A lysine near the end of a helix sits in the middle of this site on a Staphylococcaceae VRR-NUC domain-containing protein, within reach of both chains of an antibody Fv. The structures and binding effects described here may be plausible, but all are computed and none is measured.

Target: MRENKIEQHLKNEIEKMNGMCLKFTSSIRGVPDRIILLPENRIYFVELKNEKGRLSKTQKYVHKQFKKLGVHVYVPYSKSEVDKFIDEVCKNGN

Starting Fv: VH: QVQLVQSGAEVKKPGASVKVSCKAFGYTFTYYEIHWVRQAPGQGLEWVGWISVLLDKTRYAQKFQGRVTMTRDTSISTAYMELSRLRSDDTAVYYCARPKNTFGYSLGSWGQGTMVTVSS VL: DIQMTQSPSSVSASVGDRVTIACQASQYISYKLNWYQQRPGKAPQLLIYKASSLQSGVPSRFSGSGSGTDFTLTINSLQPEDFATYYCQQDGTLVLTFGGGTKLEIK

Computed backbone of the complex, before any changes:
């Protein structure tokens, strides 16, 4: 399964950063798949999609609600985009 | 600045065990993993394994599985590597190292090394 | 495990020369390759991470390139302090592997 490979890649990269990549669930449909916890109080939400995937209308709506609260949901569609998320978002607090 | 200070040289006989320490300074110890890398005299670098200090989780190179144990004591910011059933080909300098804060296993800070000599 | 093949195993060069060192991974590792310098009797030091990013404090005469399986370290205008052993290392998996090393010696 291609999405499972992208998920495993994300888990591995977060483990390399001494972090936790947990499944995120809610009674609200459309929440992000994953919550990521990193040292120094860094918390991220990620919606994993394969290369052909699309955000549903429900997901778009819920992600917009998160953004209204100042919480960005990252949506990588490939291992390469997971790597960009790691490099650009997780690299430091500067 | 980040500093990793290792315990002193050890001389051991075949069949014995050795425990090397690595004390961390200049950063929050639980935020970063500690890797162990060894180098036999005149030879290249060989990864032994790592420990997640926060989660107390380990991964070892298959070659060392069953003979190596990595631990830590967060109260004194110290990591340990214990290697048992020593053989002469375990003679090496053993390094601890910490990754950079931005990318996986890019080992940005290294201890000074601990020479372990195994001889009869 | 991913095997890292480094070439050449040694090279003799003069101050001012340009040297290239190659590193090949046995399988695709994207840009997840690091380079280290080790001077005699010293611990290794990180030079380059993510194939081409210079570690803080590393002179600009060092550069890295490549992706996938083939990577190169280039040293422009060698200085006396550059005579050392160089190692590549992959971090494309949860298990680290190093290349065999390249010893750079003064001619």

Numbering runs sequentially along each chain, not by an antibody scheme. Binder residues carry VH or VL, and residues without a prefix belong to the target. Each candidate is built on, and compared with, the best design so far.

## Candidate 1: VH E33H, VL L94T

VH E33 in CDR-H1 rests against N18, and VL L94 in CDR-L3 covers N12, E15 and K16. In the mutant, predicted binding is preserved, and the starting design stays. The histidine hydrogen-bonds to N18 and the E15 backbone and touches K16, while the threonine keeps only N12. Gain and loss may cancel.

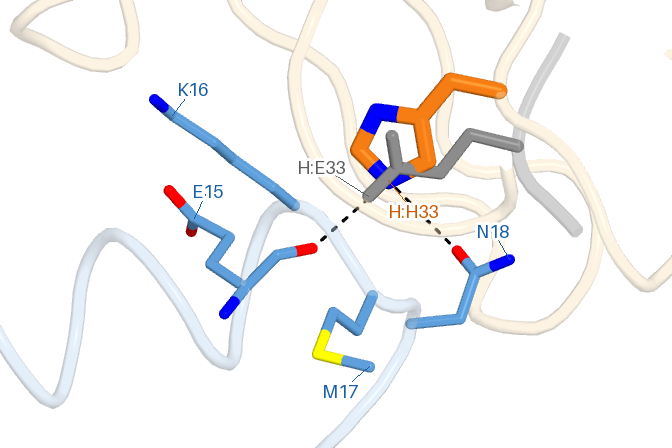
VH E33H beside E15, K16 and N18, with the old side chain gray, the new one orange and target residues blue. Each close-up shows one of several predicted models, with close polar atoms joined by dashes; the discussion ignores those that don't recur across predictions.

## Candidate 2: VH L55K, VL L94N

VH L55 in CDR-H2 grazes G19, and VL L94 lies across N12, E15 and K16. Predicted binding by this variant trails far behind that of the starting design. No reliable pose emerges, so contacts cannot explain the drop or assign it to either mutation.

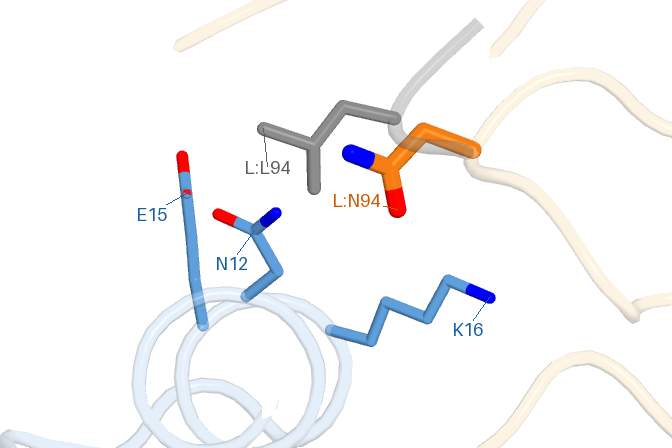
VL L94N with N12, E15 and K16.

## Candidate 3: VH E33Y, VH W50L

VH E33 touches N18, and VH W50 in CDR-H2 leans on E15. With both mutations, the complex is expected to be about as stable as before, and neither is kept. The tyrosine retains N18 and hydrogen-bonds to the E15 backbone, perhaps making up for the smaller leucine, which has no lasting target contact.

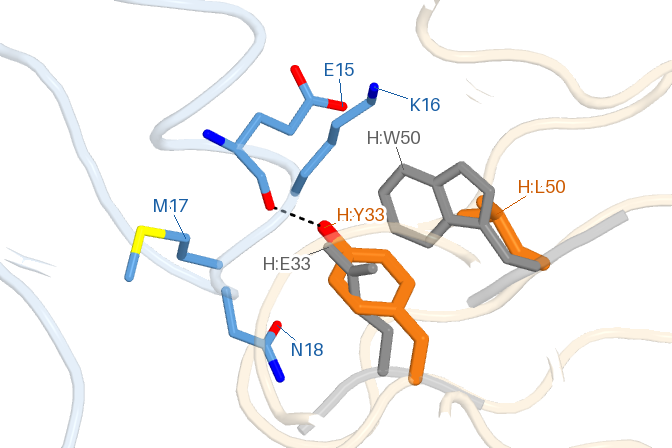
VH E33Y and VH W50L with E15 through N18.

## Candidate 4: VH R59K, VL K50L

VH R59 in CDR-H2 forms a salt bridge with E15, while VL K50 in CDR-L2 has no regular partner on the target. Our calculations indicate that the pair strongly disfavors complex formation. The binding geometry becomes uncertain. Lysine may be a poor substitute for arginine's broad guanidinium group, though the VL mutation could equally be responsible.

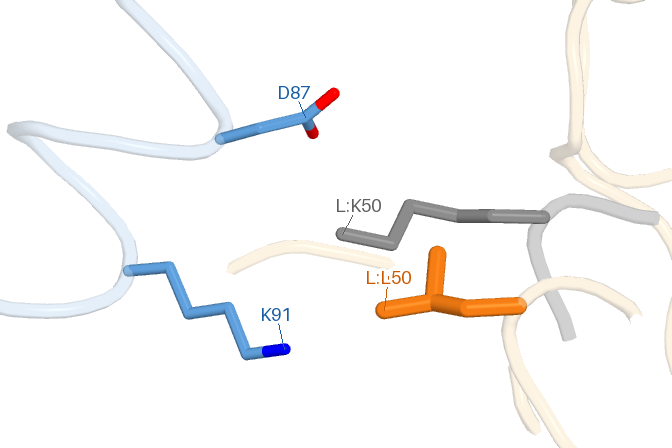
VL K50L with D87 and K91.

## Candidate 5: VH Y31K, VH E33H, VL L94T

VH Y31 in CDR-H1 lies against P39 and E40 and makes a backbone hydrogen bond to N18. VH E33 touches N18, and VL L94 covers N12, E15 and K16. The predicted consequence for complex formation is a large gain, and all three mutations carry forward.

The lysine keeps the backbone bond but leaves P39 and E40, the histidine repeats its candidate 1 contacts, and the threonine touches N12 and E15. VH L54 now meets N18 and P39, and VH L55 meets N18, while hydrogen bonds from VH T30 to N18 and VL Y31 to D87 disappear. Only VH Y31K separates this from candidate 1, so it makes the difference in this background. Removing the ring may let CDR-H2 settle against the target.

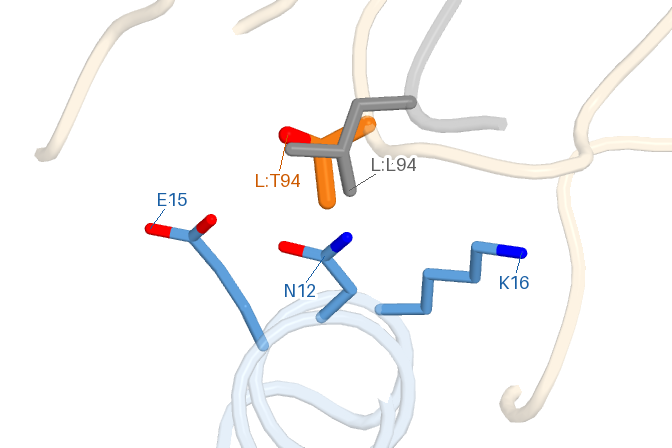
VL L94T with N12, E15 and K16.

## Candidate 6: VH L54H, VH G104E

VH L54 sits against N18 and P39, and VH G104 in CDR-H3 just brushes K16. The pair is worth a look because it impairs predicted binding. The histidine scarcely reaches the leucine's partners, and the glutamate only skims K16, although VL D91 gains a salt bridge there. Lost nonpolar packing or lost glycine flexibility may outweigh that bridge.

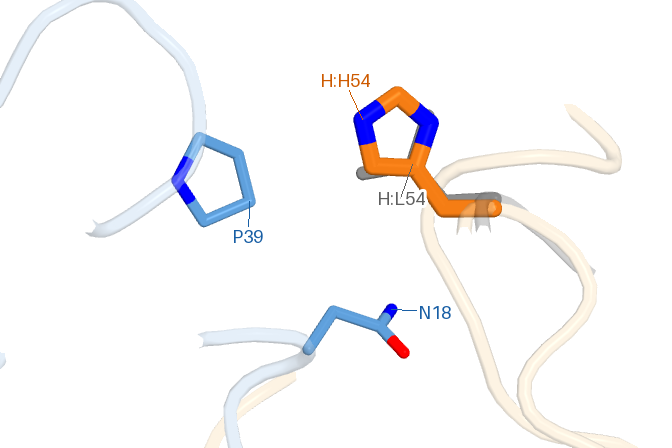
VH L54H with N18 and P39.

## Candidate 7: VH Y32W, VL D91N

VH Y32 in CDR-H1 grazes N18, and VL D91 in CDR-L3 hydrogen-bonds to K16 through its backbone. In the mutant, modelled binding is diminished. Both contacts survive, VH H33 adds packing against N18, and VH Y105 gains a hydrogen bond to E13, so the contacts do not explain the loss. Removing a negative charge near K16 is one possible cause.

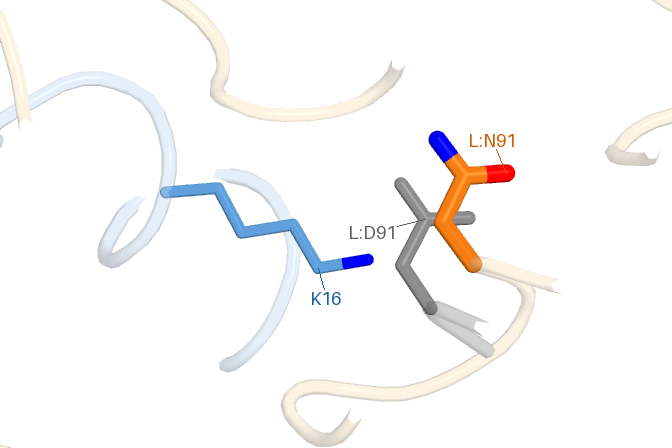
VL D91N with K16.

## Candidate 8: VH Y32L, VH T102L

VH Y32 has only marginal contact with N18, as does VH T102 in CDR-H3 with K16, M17 and N94. Computed binding by this variant resembles that of the best design so far, which stays. VH L32 remains peripheral, and VH L102 packs against M17, with no evident net benefit.

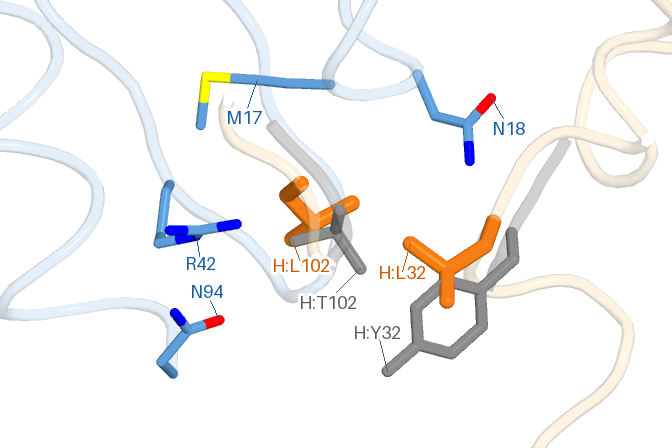
VH T102L and VH Y32L with M17, N18, R42 and N94.

## Candidate 9: VH K31I, VL G92A

VH K31 holds N18 through its backbone, and VL G92 in CDR-L3 lightly touches K16. If the binder acquires both mutations, the complex is expected to be less stable. The backbone bond persists and the alanine only skims E13 and K16, leaving no clear explanation. Isoleucine may suit the neighborhood of acidic E40 less well than a polar side chain.

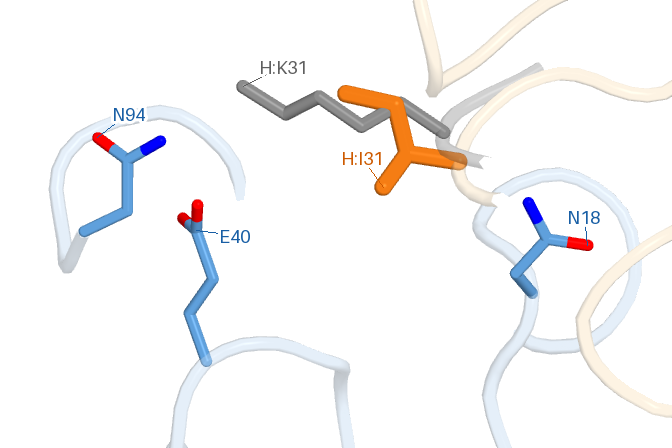
VH K31I with N18, E40 and N94.

## Candidate 10: VH F103Y, VL G92E

VH F103 in CDR-H3 rests on M17 and K91, while VL G92 hardly reaches K16. Our calculations indicate that the pair favors complex formation, and both mutations carry forward. The tyrosine keeps the same partners, and the glutamate forms a salt bridge with K79. That new charge pair is the likelier contributor, though it is not tested alone.

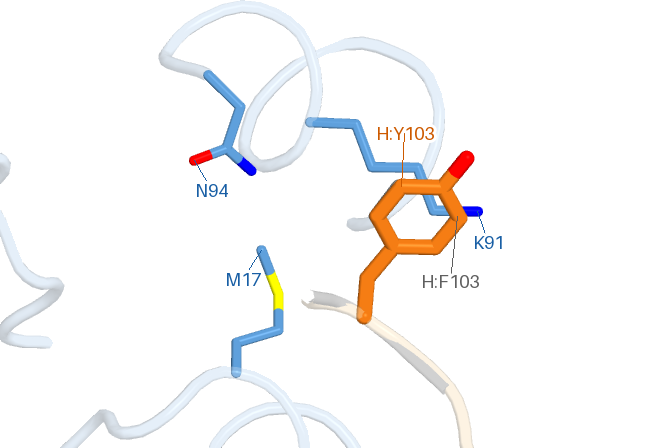
VH F103Y with M17, K91 and N94.

## Candidate 11: VH K31T, VH H33Q

VH K31 makes its backbone bond to N18, while VH H33 hydrogen-bonds to N18 and the E15 backbone and touches K16. The computed consequence for complex formation is no real difference, so neither mutation is kept. Packing from VH position 33 onto K16 and from VH L54 onto N18 is lost, but the hydrogen bonds remain. Glutamine's amide seems able to stand in for histidine's ring nitrogens.

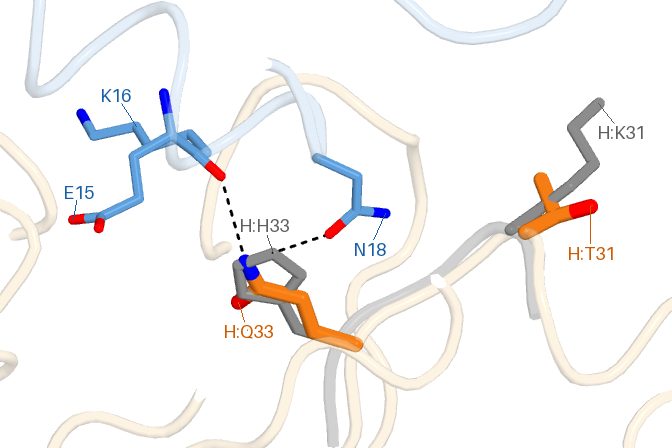
VH H33Q and VH K31T with E15, K16 and N18.

## Candidate 12: VH Y105F, VL E92Y

VH Y105 in CDR-H3 lies along K16, and VL E92 pairs with K79. This combination deserves attention because it improves predicted binding, making it the best design so far. The phenylalanine stays on K16, while the new tyrosine trades the salt bridge for packing on H9 and a backbone hydrogen bond to K16. VH H33 swaps its N18 hydrogen bond for packing, and VL K32 loses a salt bridge to D83. Covering the helix with a ring may be worth more than exposed charge pairs, though the two mutations are not separated.

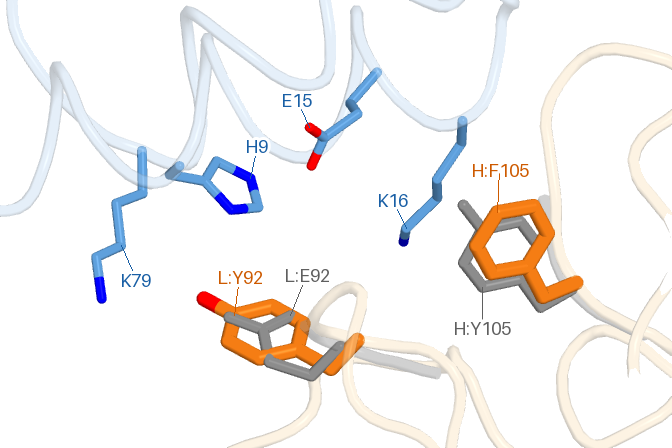
VL E92Y and VH Y105F with H9, E15, K16 and K79.

## Candidate 13: VH L55D, VH Y103L

VH L55 leans on N18, and VH Y103 on M17 and K91. Predicted binding by this variant trails that of the best design so far. VH L103 keeps both partners, but the aspartate disengages and VH L54 loses P39. New contacts from VH K57 to E15, and from VL S30 and VL Y31 to D83, apparently do not compensate. A charge at VH position 55 may loosen the packing of CDR-H2.

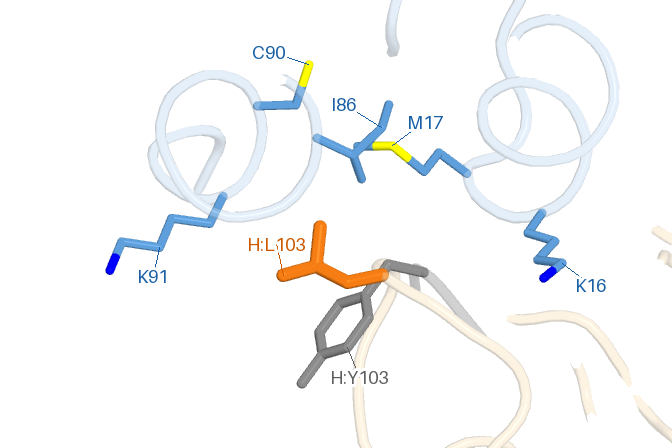
VH Y103L with K16, M17, I86, C90 and K91.

## Candidate 14: VH T102S, VH Y103F

VH T102 brushes K16 and M17, and VH Y103 covers M17 and K91. With both mutations, the complex is predicted to be about as stable as before, and neither is adopted. The serine stays marginal and the phenylalanine keeps both partners. The tyrosine hydroxyl therefore seems dispensable, which supports the reading of candidate 10.

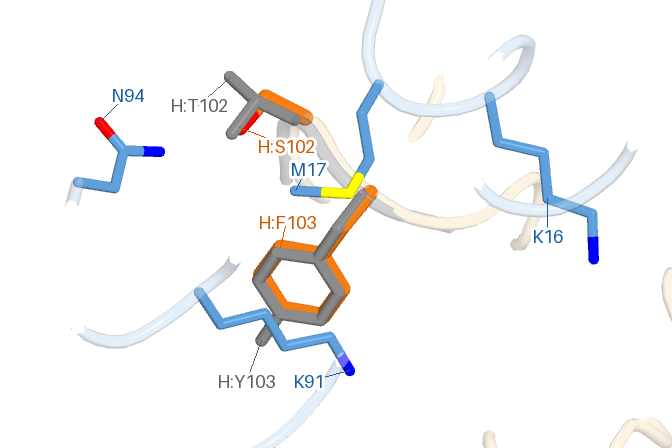
VH Y103F and VH T102S with K16, M17, K91 and N94.

## Candidate 15: VH T102A, VL S30A

VH T102 sits at the fringe of K16 and M17, and VL S30 in CDR-L1 has no persistent target contact. Our calculations indicate that the pair is neutral toward complex formation, and it is not kept. Neither alanine changes the contacts, suggesting that the two hydroxyls contribute little.

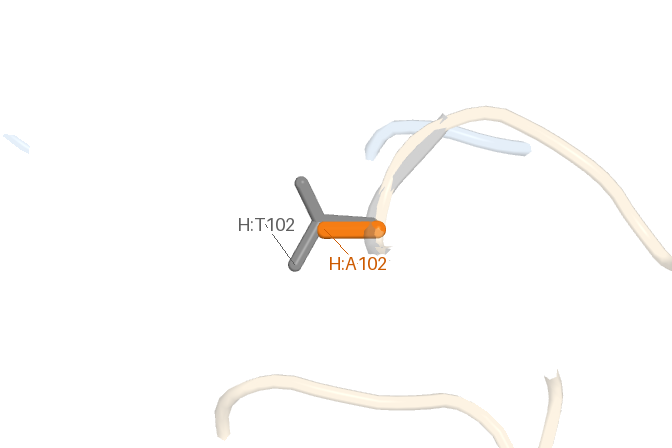
VH T102A, with no target residue near enough to draw.

## Candidate 16: VH K57T, VL Y92M

VH K57 in CDR-H2 forms a salt bridge with E15, while VL Y92 rests on H9 and makes a backbone bond to K16. The predicted consequence is essentially no change in binding, and the best design so far stands. Methionine reproduces both tyrosine contacts, so a ring seems unnecessary there. The threonine lets go of E15, which may be tolerable because VH R59 also pairs with it.

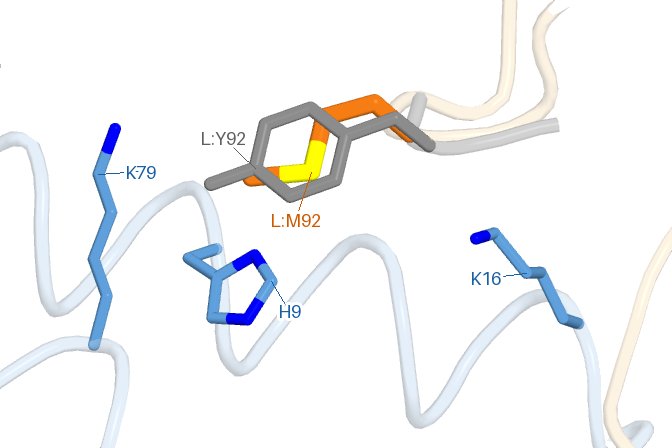
VL Y92M with H9, K16 and K79.

## What this target wants

The overall best is candidate 12, predicted to bind far better than the start and modelled with a confident interface. It carries VH Y31K, VH E33H, VH F103Y, VH Y105F, VL G92Y and VL L94T.

Final Fv: VH: QVQLVQSGAEVKKPGASVKVSCKAFGYTFTKYHIHWVRQAPGQGLEWVGWISVLLDKTRYAQKFQGRVTMTRDTSISTAYMELSRLRSDDTAVYYCARPKNTYGFSLGSWGQGTMVTVSS VL: DIQMTQSPSSVSASVGDRVTIACQASQYISYKLNWYQQRPGKAPQLLIYKASSLQSGVPSRFSGSGSGTDFTLTINSLQPEDFATYYCQQDYTTVLTFGGGTKLEIK

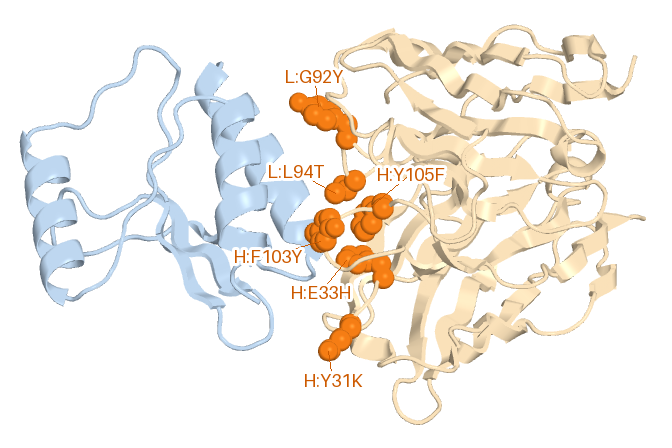
The whole final complex, with the target pale blue, the binder pale orange and side chains that differ from the start as orange spheres.

The predictions favor a binder that encloses the stretch from E15 to N18. Around N18, that means leucines at VH 54 and VH 55, a hydrogen bond from VH S52, and a polar, nonaromatic residue at VH 31. Lysine there also pairs with E40 in the final model, though threonine appears tolerated. VH 33 suits histidine or glutamine, which can hydrogen-bond to the E15 backbone, while VH R59 pairs with the E15 side chain.

Around K16, the favored arrangement has a ring at VH 105, backbone hydrogen bonds from VL 91 and VL 92, and packing from VL T94. On the flanks, tyrosine or methionine at VL 92 covers H9, and phenylalanine or tyrosine at VH 103 covers M17 and K91. VH 102 accepts several side chains, and VH K57 appears replaceable.

The predictions argue against tyrosine at VH 31 and against polar or charged replacements for the CDR-H2 leucines. They also suggest caution with isoleucine at VH 31 and with replacing VH R59, VH G104 or VL D91. Apart from the tyrosine, each of these warnings rests on paired mutations, so the individual costs remain inferred.